Substitutions in a nanobody against a plasmid stabilization system protein

The target is a plasmid stabilization system protein from Bacteria candidate phyla.

Target sequence: MYQIILEKKVQKFLLKHKGQPLVAQFRQALTQLALNPYQNNLDIKILVGLPHSYRLRIGKWRFLYEIIDEKIIINFFDAGAR

Starting nanobody, numbered sequentially along the chain: EVQLVESGGGLVQPGGSLRLSCAASGSIFSISNMAWYRQAPGKGRELVAGIVEGLPIYYADSVKGRFTISRDNAKNTLYLQMNSLRPEDTAVYYCAFFRISRRRRRLEQYWGQGTLVTVSS

Folding the sequences together gives this model.
């Protein structure tokens, strides 16, 4: 599987919303990304102006990540409201 | 190096049930990511359900509550129990296993040949 990395900002965001359905929904999204980041059922858009970077939307929240294929890493670097 | 054989497809009436099996053989060491995909005629491949060690099991919204993915590690077999089948579940179902090749620096994907499920009266 791809290695999932959550930067501190994303970790803090998830802790702030601990116990909300968002956290369970995000972990379900992680399963899809870890299986195959390019063939899944997620609401994903390419970030214009950032190489290999994407936005994942879950309800009213969005998560920003990059894919580092040569290291087989998915790095989540931002999270917040739309 | 990894061979996947799906079985259990067939013709079934709406509301019926089928159990798909995917037997894995060959160099299956360290494979922990397994999934079922499906492809209806003229459409792209859709992720149906997936297992990744350490993460919650995934189900597509269209199959939640009706389908159950499971595995038997002793037999290296992945299963999909499909209940309350609908005509829109008609597709070729593919088993997929995924392995990280650090030497080749890529995700290795192994796909079965597919098993046809037809839901029609």
């Amino acid at each position: 599987m791809y290695q999932i990395i959550l930067e501190k900002k994303v970790q803090k965001f998830l802790l702030k919303h601990k116990g909300q359905p968002l956290v369970a929904q995000f972990r379900q999204a992680l399963t899809q990304l870890a299986l195959n980041p390019y063939q899944n059922n997620l609401d994903i858009k390419i970030l214009v102006g950032l190489p290999h970077s994407y936005r994942l939307r879950i309800g009213k929240w969005r998560f920003l990540y990059e894919i580092i294929d040569e290291k087989i890493i998915i790095n989540f670097f931002d999270a917040g409201a739309r | 190096e990894v061979q996947l054989v799906e079985s259990g497809g067939g013709l079934v009436q709406p509301g019926g049930s089928l159990r798909l099996s995917c037997a894995a053989s060959g160099s299956i060491f360290s494979i922990s990511n397994m999934a079922w995909y499906r492809q209806a005629p003229g459409k792209g491949r859709e992720l149906v359900a997936g297992i990744v060690e350490g993460l919650p099991i995934y189900y597509a919204d269209s199959v939640k509550g009706r389908f159950t993915i499971s595995r038997d590690n002793a037999k290296n077999t992945l299963y999909l129990q499909m209940n309350s089948l609908r005509p829109e579940d008609t597709a070729v179902y593919y088993c997929a296993f995924f392995r990280i090749s650090r030497r080749r620096r890529r995700l290795e994907q192994y796909w079965g040949q597919g098993t046809l499920v037809t839901v029609s009266s």

All structures here are computed, so every effect on binding is a prediction and not a measurement.

The first mutant is Y58K, in the binder's CDR2 loop. Tyr58 rests against target Thr31 and Gln32 and hydrogen-bonds to Asn41. Relative to the starting parent sequence, Y58K is predicted to weaken the interaction. The mutant cannot be placed reliably on the target and is dropped. A flexible, charged lysine is probably a poor replacement for the flat ring and its hydroxyl.

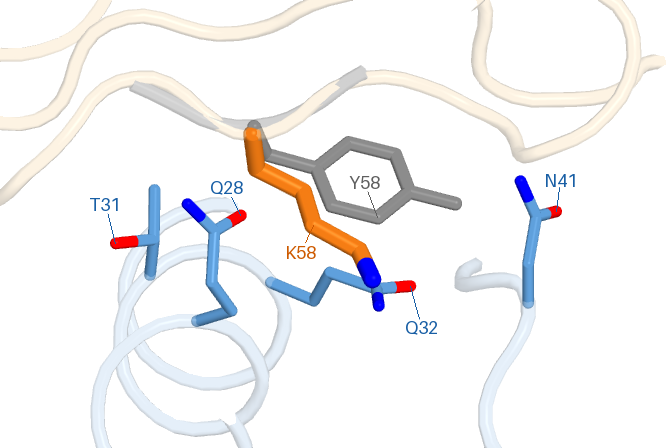
Y58K, with the old side chain in gray, the new one in orange, and target Gln28, Thr31, Gln32 and Asn41 in blue. Each close-up shows one of several predicted models, with close polar atoms joined by dashes; a bond that most other predictions lack is treated as absent in the text.

Y58F keeps the ring that lies on target Thr31 and Gln32 and removes the hydroxyl that reaches Asn41. The mutant's predicted affinity decreases. Its binding geometry is uncertain, but the hydroxyl is the only chemical difference, which suggests that the hydrogen bond matters. Tyr58 stays.

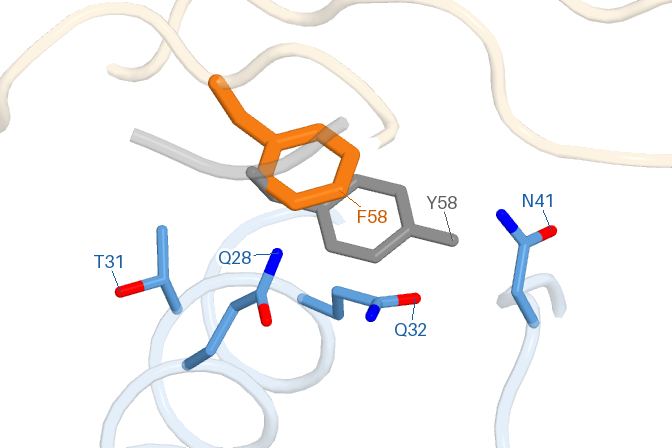
Y58F with target Gln28, Thr31, Gln32 and Asn41.

L55F and Y58I come together, enlarging the leucine that contacts target Leu30 and Thr31 and replacing the tyrosine beside Thr31, Gln32 and Asn41. The prediction flags the pair as probably looser than the parent sequence. No dependable model of the complex emerges. Losing the tyrosine could be explanation enough, so the effect of Phe55 is unknown, and neither substitution is kept.

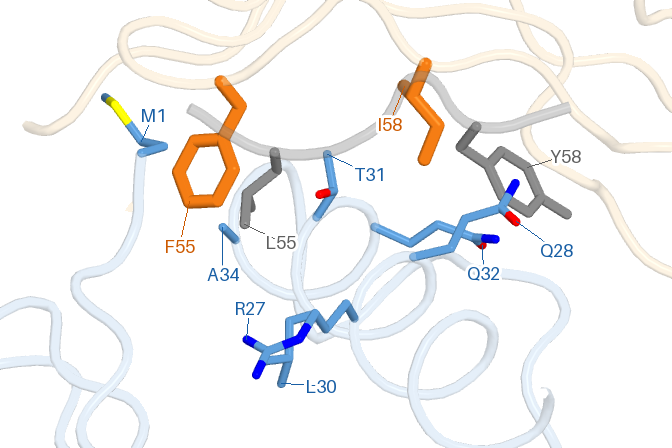
L55F and Y58I among target residues including Leu30, Thr31 and Gln32.

S101D and Q109E add two negative charges to the binder's CDR3, where Ser101 grazes target Ile72 and Gln109 grazes target Asn36. If both were made, binding would be expected to suffer. The bound position is too uncertain for contacts to explain why, and the parent sequence stands.

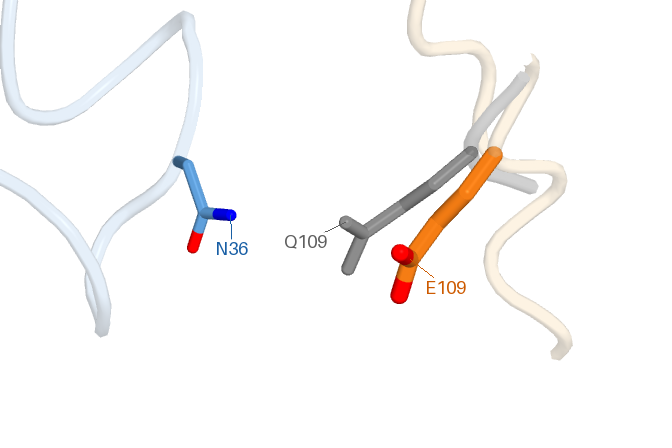
Q109E overlaid on the parent's pose, beside target Asn36.

L107Y puts a larger, aromatic side chain in CDR3, where Leu107 leans on target Tyr2. Relative to the parent sequence, it makes the modeled interaction stronger. Tyr107 reaches target Met1, Tyr2, Leu35 and Ile72 and hydrogen-bonds to the backbone of Ala34 and Leu35. The ring appears to cover a hydrophobic patch while the hydroxyl anchors it. That seems to outweigh the contacts lost between binder Tyr37 and target Gln39, and between binder Ile100 and target Met1. L107Y enters the parent sequence.

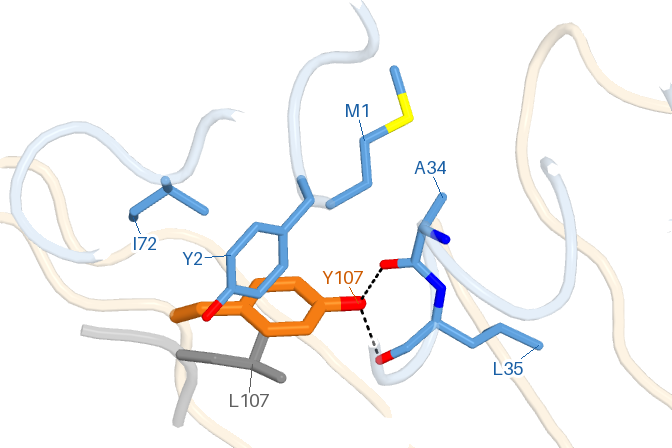
L107Y with target Met1, Tyr2, Ala34, Leu35 and Ile72.

I100P changes a CDR3 residue that now sits against target Ile72. The mutant's computed affinity increases greatly. Pro100 keeps that contact, and the gains appear elsewhere: binder Arg102 hydrogen-bonds to the target's Ile72 backbone, while binder Phe98 and Tyr37 meet target Asn36 and Gln39, respectively. Binder Val52 leaves target Ala34. Proline restricts backbone rotation, so it may hold the loop in a shape that presents its neighbors well. I100P is carried forward with L107Y.

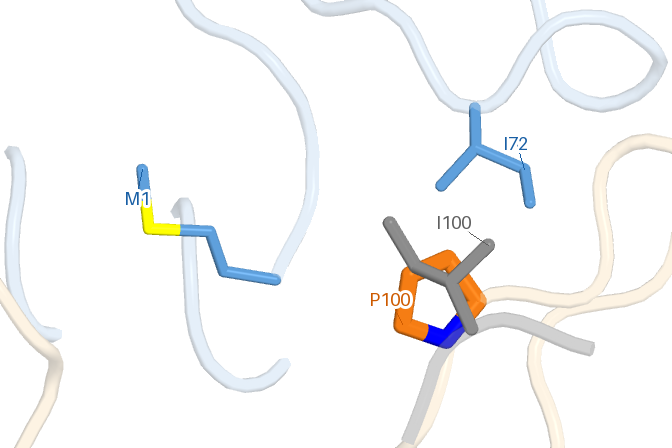
I100P with target Met1 and Ile72.

G50S adds a small polar side chain in CDR2, where Gly50 only brushes target Thr31 and Leu35. It is flagged as probably much looser than the parent sequence in the prediction. The mutant has no trustworthy bound arrangement. There may be no room for a side chain here, or the backbone may need glycine's freedom. Gly50 stays.

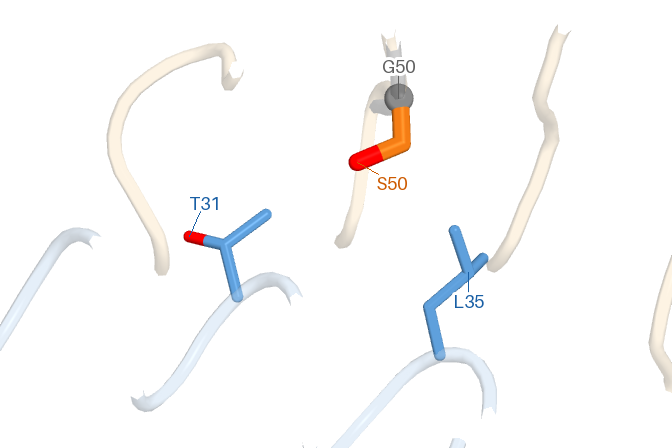
G50S overlaid on the parent's pose, near target Thr31 and Leu35.

P100D and R102P alter two CDR3 residues that touch target Ile72, with Arg102 also hydrogen-bonding to the target backbone at Lys71 and Ile72. If both were made, predicted binding would be severely compromised. Asp100 just skims target Met1, and Pro102 finds no lasting partner. Binder Tyr37, Phe98 and Arg105 lose target Gln39, Asn36 and Glu70, respectively. A changed loop shape and the missing arginine bonds are both plausible causes, but this mutant cannot separate them. Both substitutions are discarded.

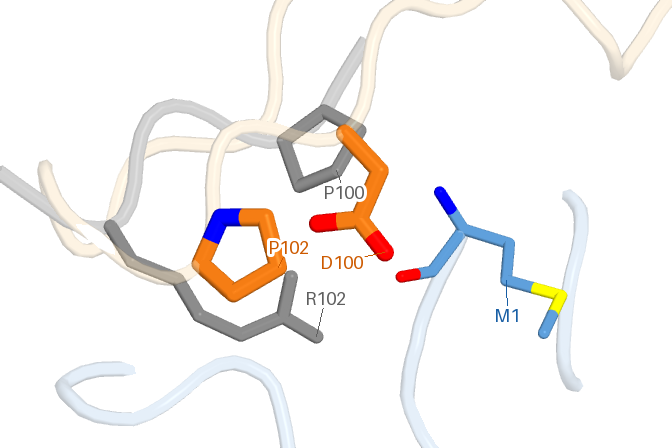
P100D and R102P near target Met1, with the parent overlaid on the new pose.

Y107I removes the tyrosine that spans target Met1, Tyr2, Leu35 and Ile72 and bonds to the Ala34 and Leu35 backbone. Relative to the parent sequence, it makes the predicted interaction far weaker. Ile107 reaches only target Tyr2, as leucine did, and binder Arg102 loses its hydrogen bond to target Ile72. Binder Val52 and Pro100 pick up target Ala34 and Met1, respectively, without making up the loss. Hydrophobicity alone seems insufficient here, and Tyr107 is retained.

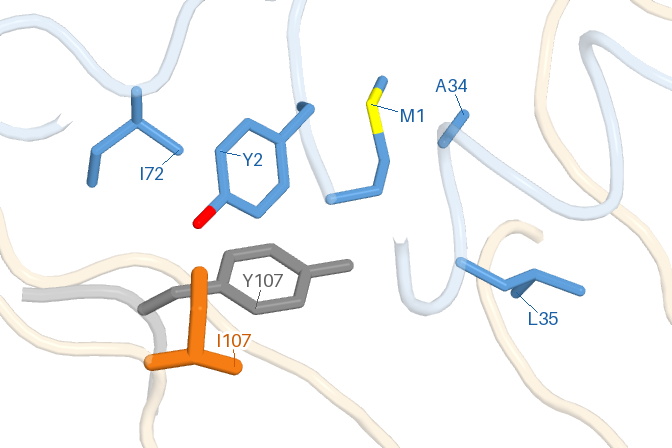
Y107I with target Met1, Tyr2, Ala34, Leu35 and Ile72.

I51L moves the branch point of a CDR2 side chain that has only glancing contact with target Leu35. The mutant's predicted affinity is about maintained. Leu51 is just as marginal to the interface, which probably explains why a similar hydrophobic residue is tolerated. The parent sequence keeps Ile51.

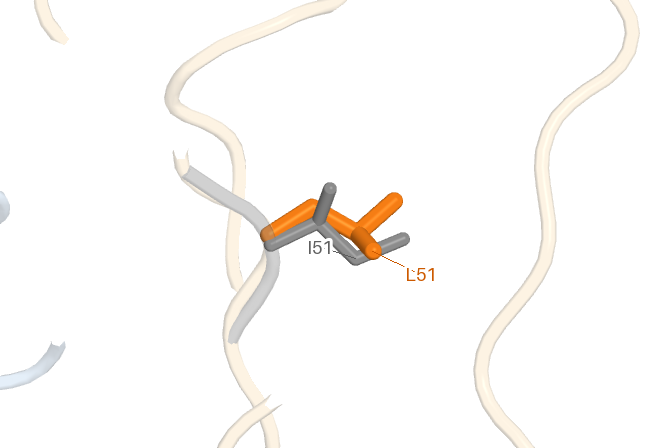
I51L, with no target residue near enough to draw.

L55I makes the opposite exchange at the CDR2 leucine lying against target Leu30 and Thr31. Modeling flags it as probably looser than the parent sequence. Ile55 merely grazes target Met1 and Thr31, and binder Asn33, Tyr37 and Leu47 lose their links to target Met1, Gln39 and Asn41, respectively. New hydrogen bonds join the binder's Arg45 backbone to target Asn40 and Asn41, and binder Tyr58 to target Gln28. Branching nearer the backbone may keep isoleucine from fitting against the target helix, and Leu55 stays.

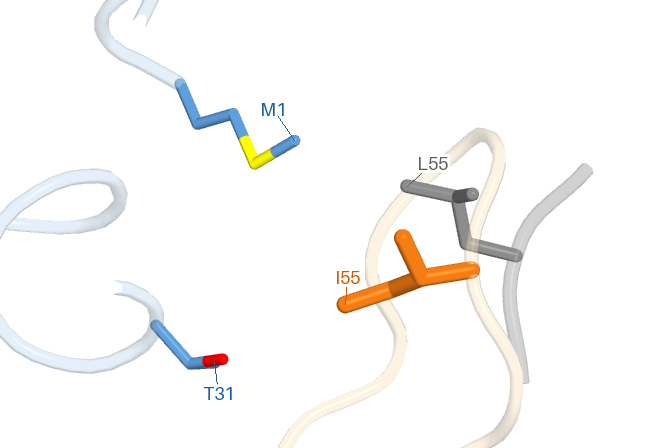
L55I near target Met1 and Thr31, with the parent overlaid on the new pose.

N33D puts a negative charge on the CDR1 residue touching target Met1, with little change in shape. If it were made, binding would be expected to suffer badly. Asp33 still meets Met1, but the nanobody shifts, taking binder Tyr37 and Leu47 away from target Gln39, Gln32 and Asn41, even as CDR2 adds contacts with target Arg27, Gln28 and Gln32. A carboxylate may be costly to bury beside methionine. The substitution is dropped.

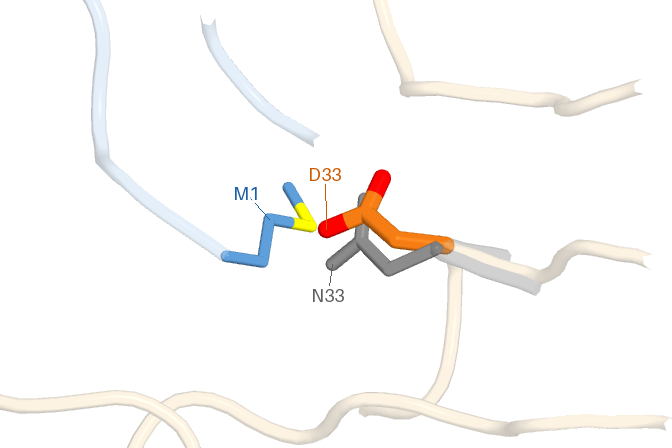
N33D beside target Met1, with the parent overlaid on the new pose.

Y58N offers a short polar amide in place of the tyrosine that contacts target Thr31, Gln32 and Asn41. Relative to the parent sequence, it makes the computed interaction much weaker. No reliable placement is found. Asparagine can form hydrogen bonds, but it probably lacks both the reach and the broad surface of Tyr58, which remains.

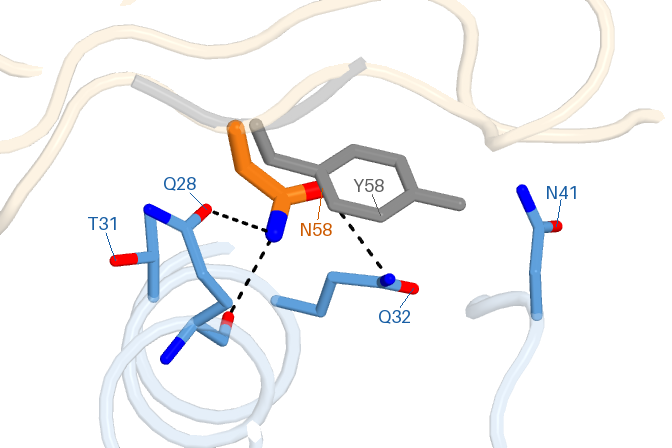
Y58N with target Gln28, Thr31, Gln32 and Asn41.

L55A trims the side chain on target Leu30 and Thr31 to a methyl group. The mutant's modeled affinity decreases. Ala55 hardly reaches Thr31, and although binder Tyr58 gains a hydrogen bond to target Gln32, the residues between them let go. Binder Pro56 leaves target Arg27, and the backbone of Pro56 and Ile57 loses its bonds to target Thr31 and Gln28. Leu55 seems to seat this stretch of CDR2 on the helix, and it is kept.

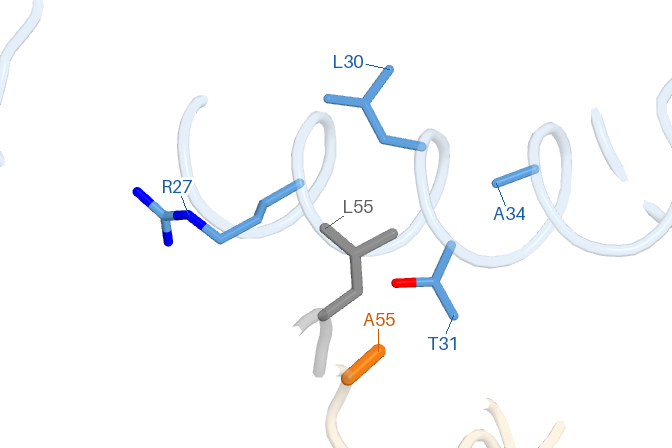
L55A with target Arg27, Leu30, Thr31 and Ala34.

P56A replaces the CDR2 proline that rests on target Arg27 and hydrogen-bonds through its backbone to target Thr31. The prediction flags it as probably far looser than the parent sequence. Its contacts cannot be assigned with confidence. Losing the ring may both shrink the contact surface and relax the loop, and the mutant is set aside.

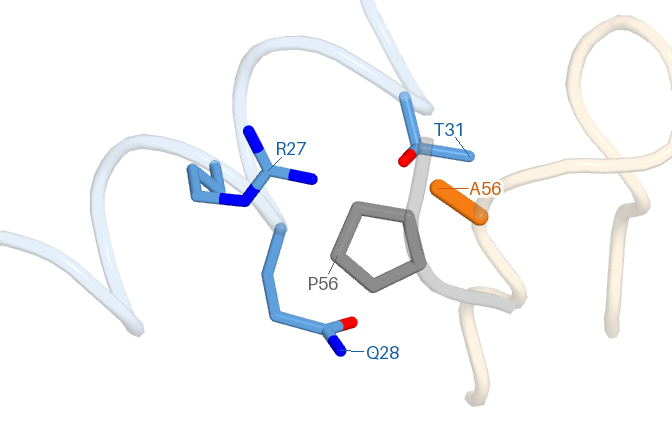
P56A overlaid on the parent's pose, with target Arg27, Gln28 and Thr31.

E53D shortens an acidic CDR2 side chain that brushes target Met1, while S101N puts an amide on the CDR3 position that brushes target Ile72. If both were made, predicted binding would improve. Asp53 and Asn101 touch the same partners just as lightly, so the contacts do not explain the gain, and neither substitution can be credited alone. Both join the parent sequence.

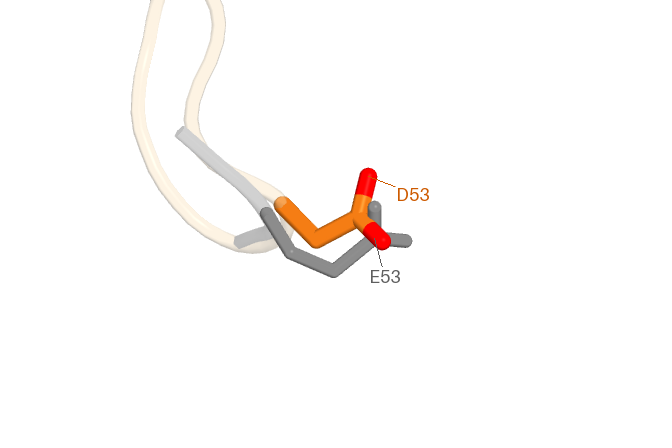
E53D, with no target residue near enough to draw.

Y107N puts a small amide where the tyrosine covers target Met1, Tyr2, Leu35 and Ile72 and bonds to the backbone of Ala34 and Leu35. Relative to the updated parent sequence, it is predicted to weaken the interaction. Asn107 still touches target Met1, Tyr2 and Ile72 and hydrogen-bonds to the Met1 backbone, but it loses Ala34 and Leu35. As with leucine and isoleucine, the likely shortfall is reach to that end of the helix. Tyr107 stays.

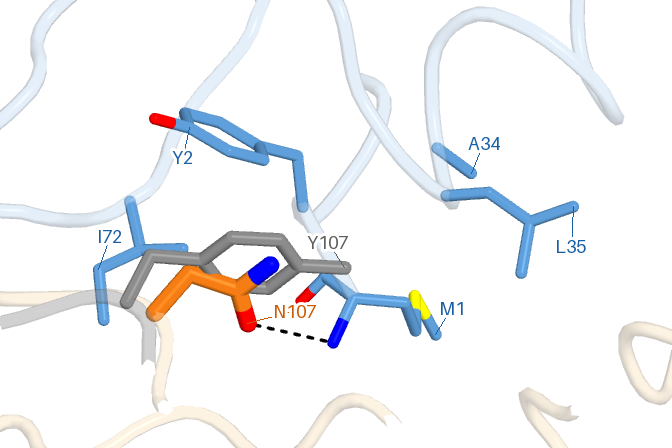
Y107N with target Met1, Tyr2, Ala34, Leu35 and Ile72.

P56E introduces an acid where the proline meets target Arg27 and makes a backbone hydrogen bond to target Thr31. The mutant's predicted affinity decreases sharply. Glu56 forms a salt bridge with target Arg27, hydrogen-bonds to Gln28 and keeps the Thr31 bond, and binder Ala35 gains target Leu35. However, binder Leu55 comes off target Leu30. Together with P56A, this suggests that proline's shaping of the loop is worth more than added polar contacts, which must compete with water. Pro56 is retained.

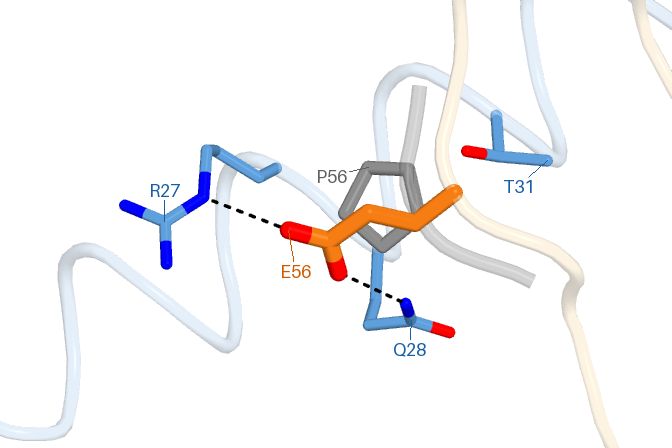
P56E with target Arg27, Gln28 and Thr31.

Y58F recurs on the current parent sequence, where Tyr58 still lies on target Thr31 and Gln32 and bonds to Asn41. It is flagged in the prediction as probably much looser than that parent. This time the modeled ring holds its contacts with Thr31 and Gln32, and only the Asn41 hydrogen bond disappears. That strengthens the inference that the hydroxyl is important, and the substitution is not kept.

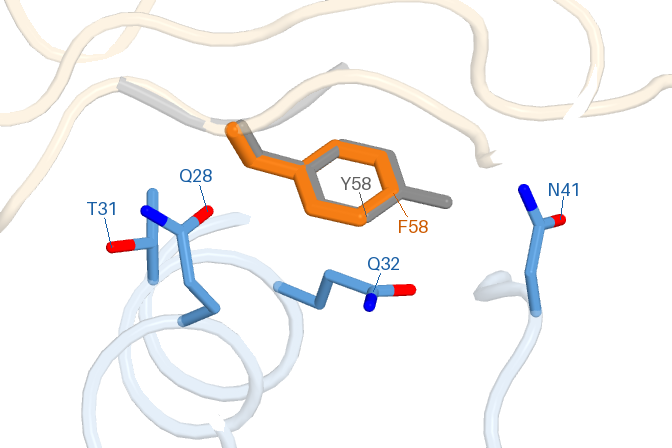
Y58F beside target Gln28, Thr31, Gln32 and Asn41.

The best design overall carries E53D, I100P, S101N and L107Y. It is predicted to bind far better than the starting nanobody, and its interface is modeled with confidence.

Final sequence: EVQLVESGGGLVQPGGSLRLSCAASGSIFSISNMAWYRQAPGKGRELVAGIVDGLPIYYADSVKGRFTISRDNAKNTLYLQMNSLRPEDTAVYYCAFFRPNRRRRRYEQYWGQGTLVTVSS

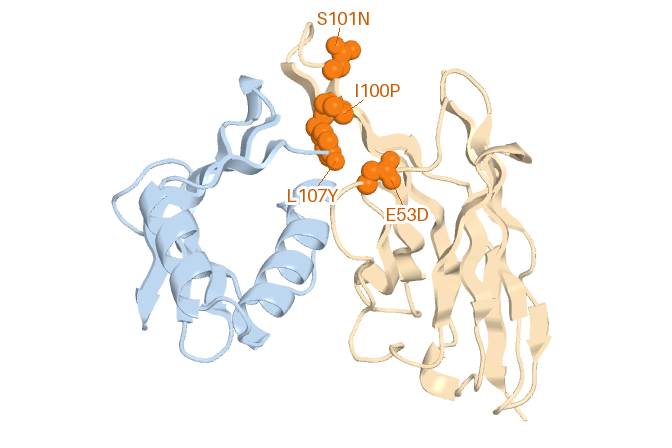
The final complex, with the target in pale blue, the binder in pale orange and the side chains that differ from the start as orange spheres.

The predictions favor a binder that lays CDR2 along the target helix from Arg27 to Leu35 and uses CDR3 to cover target Met1, Tyr2, Leu35 and Ile72. Binder positions 58 and 107 both prefer tyrosine, apparently because it combines a broad ring with a hydroxyl at its tip. Tyr58 bonds to target Asn41, and Tyr107 to the target backbone at Ala34 and Leu35. Binder position 55 prefers leucine against target Leu30 and Thr31. Prolines at 56 and 100 probably shape the two loops, with Pro100 helping binder Arg102 bond to the target backbone at Ile72. Binder position 33 does better with neutral asparagine than with aspartate, and position 50 with glycine than with serine.

The binder's edges allow some change: leucine is tolerated at 51, and Asp53 with Asn101 is favored as a pair, though Asp101 with Glu109 is not. The predictions argue against shrinking either key tyrosine, shortening or rebranching Leu55, replacing Pro100 and Arg102 together, or trading Pro56 away, even for a salt bridge.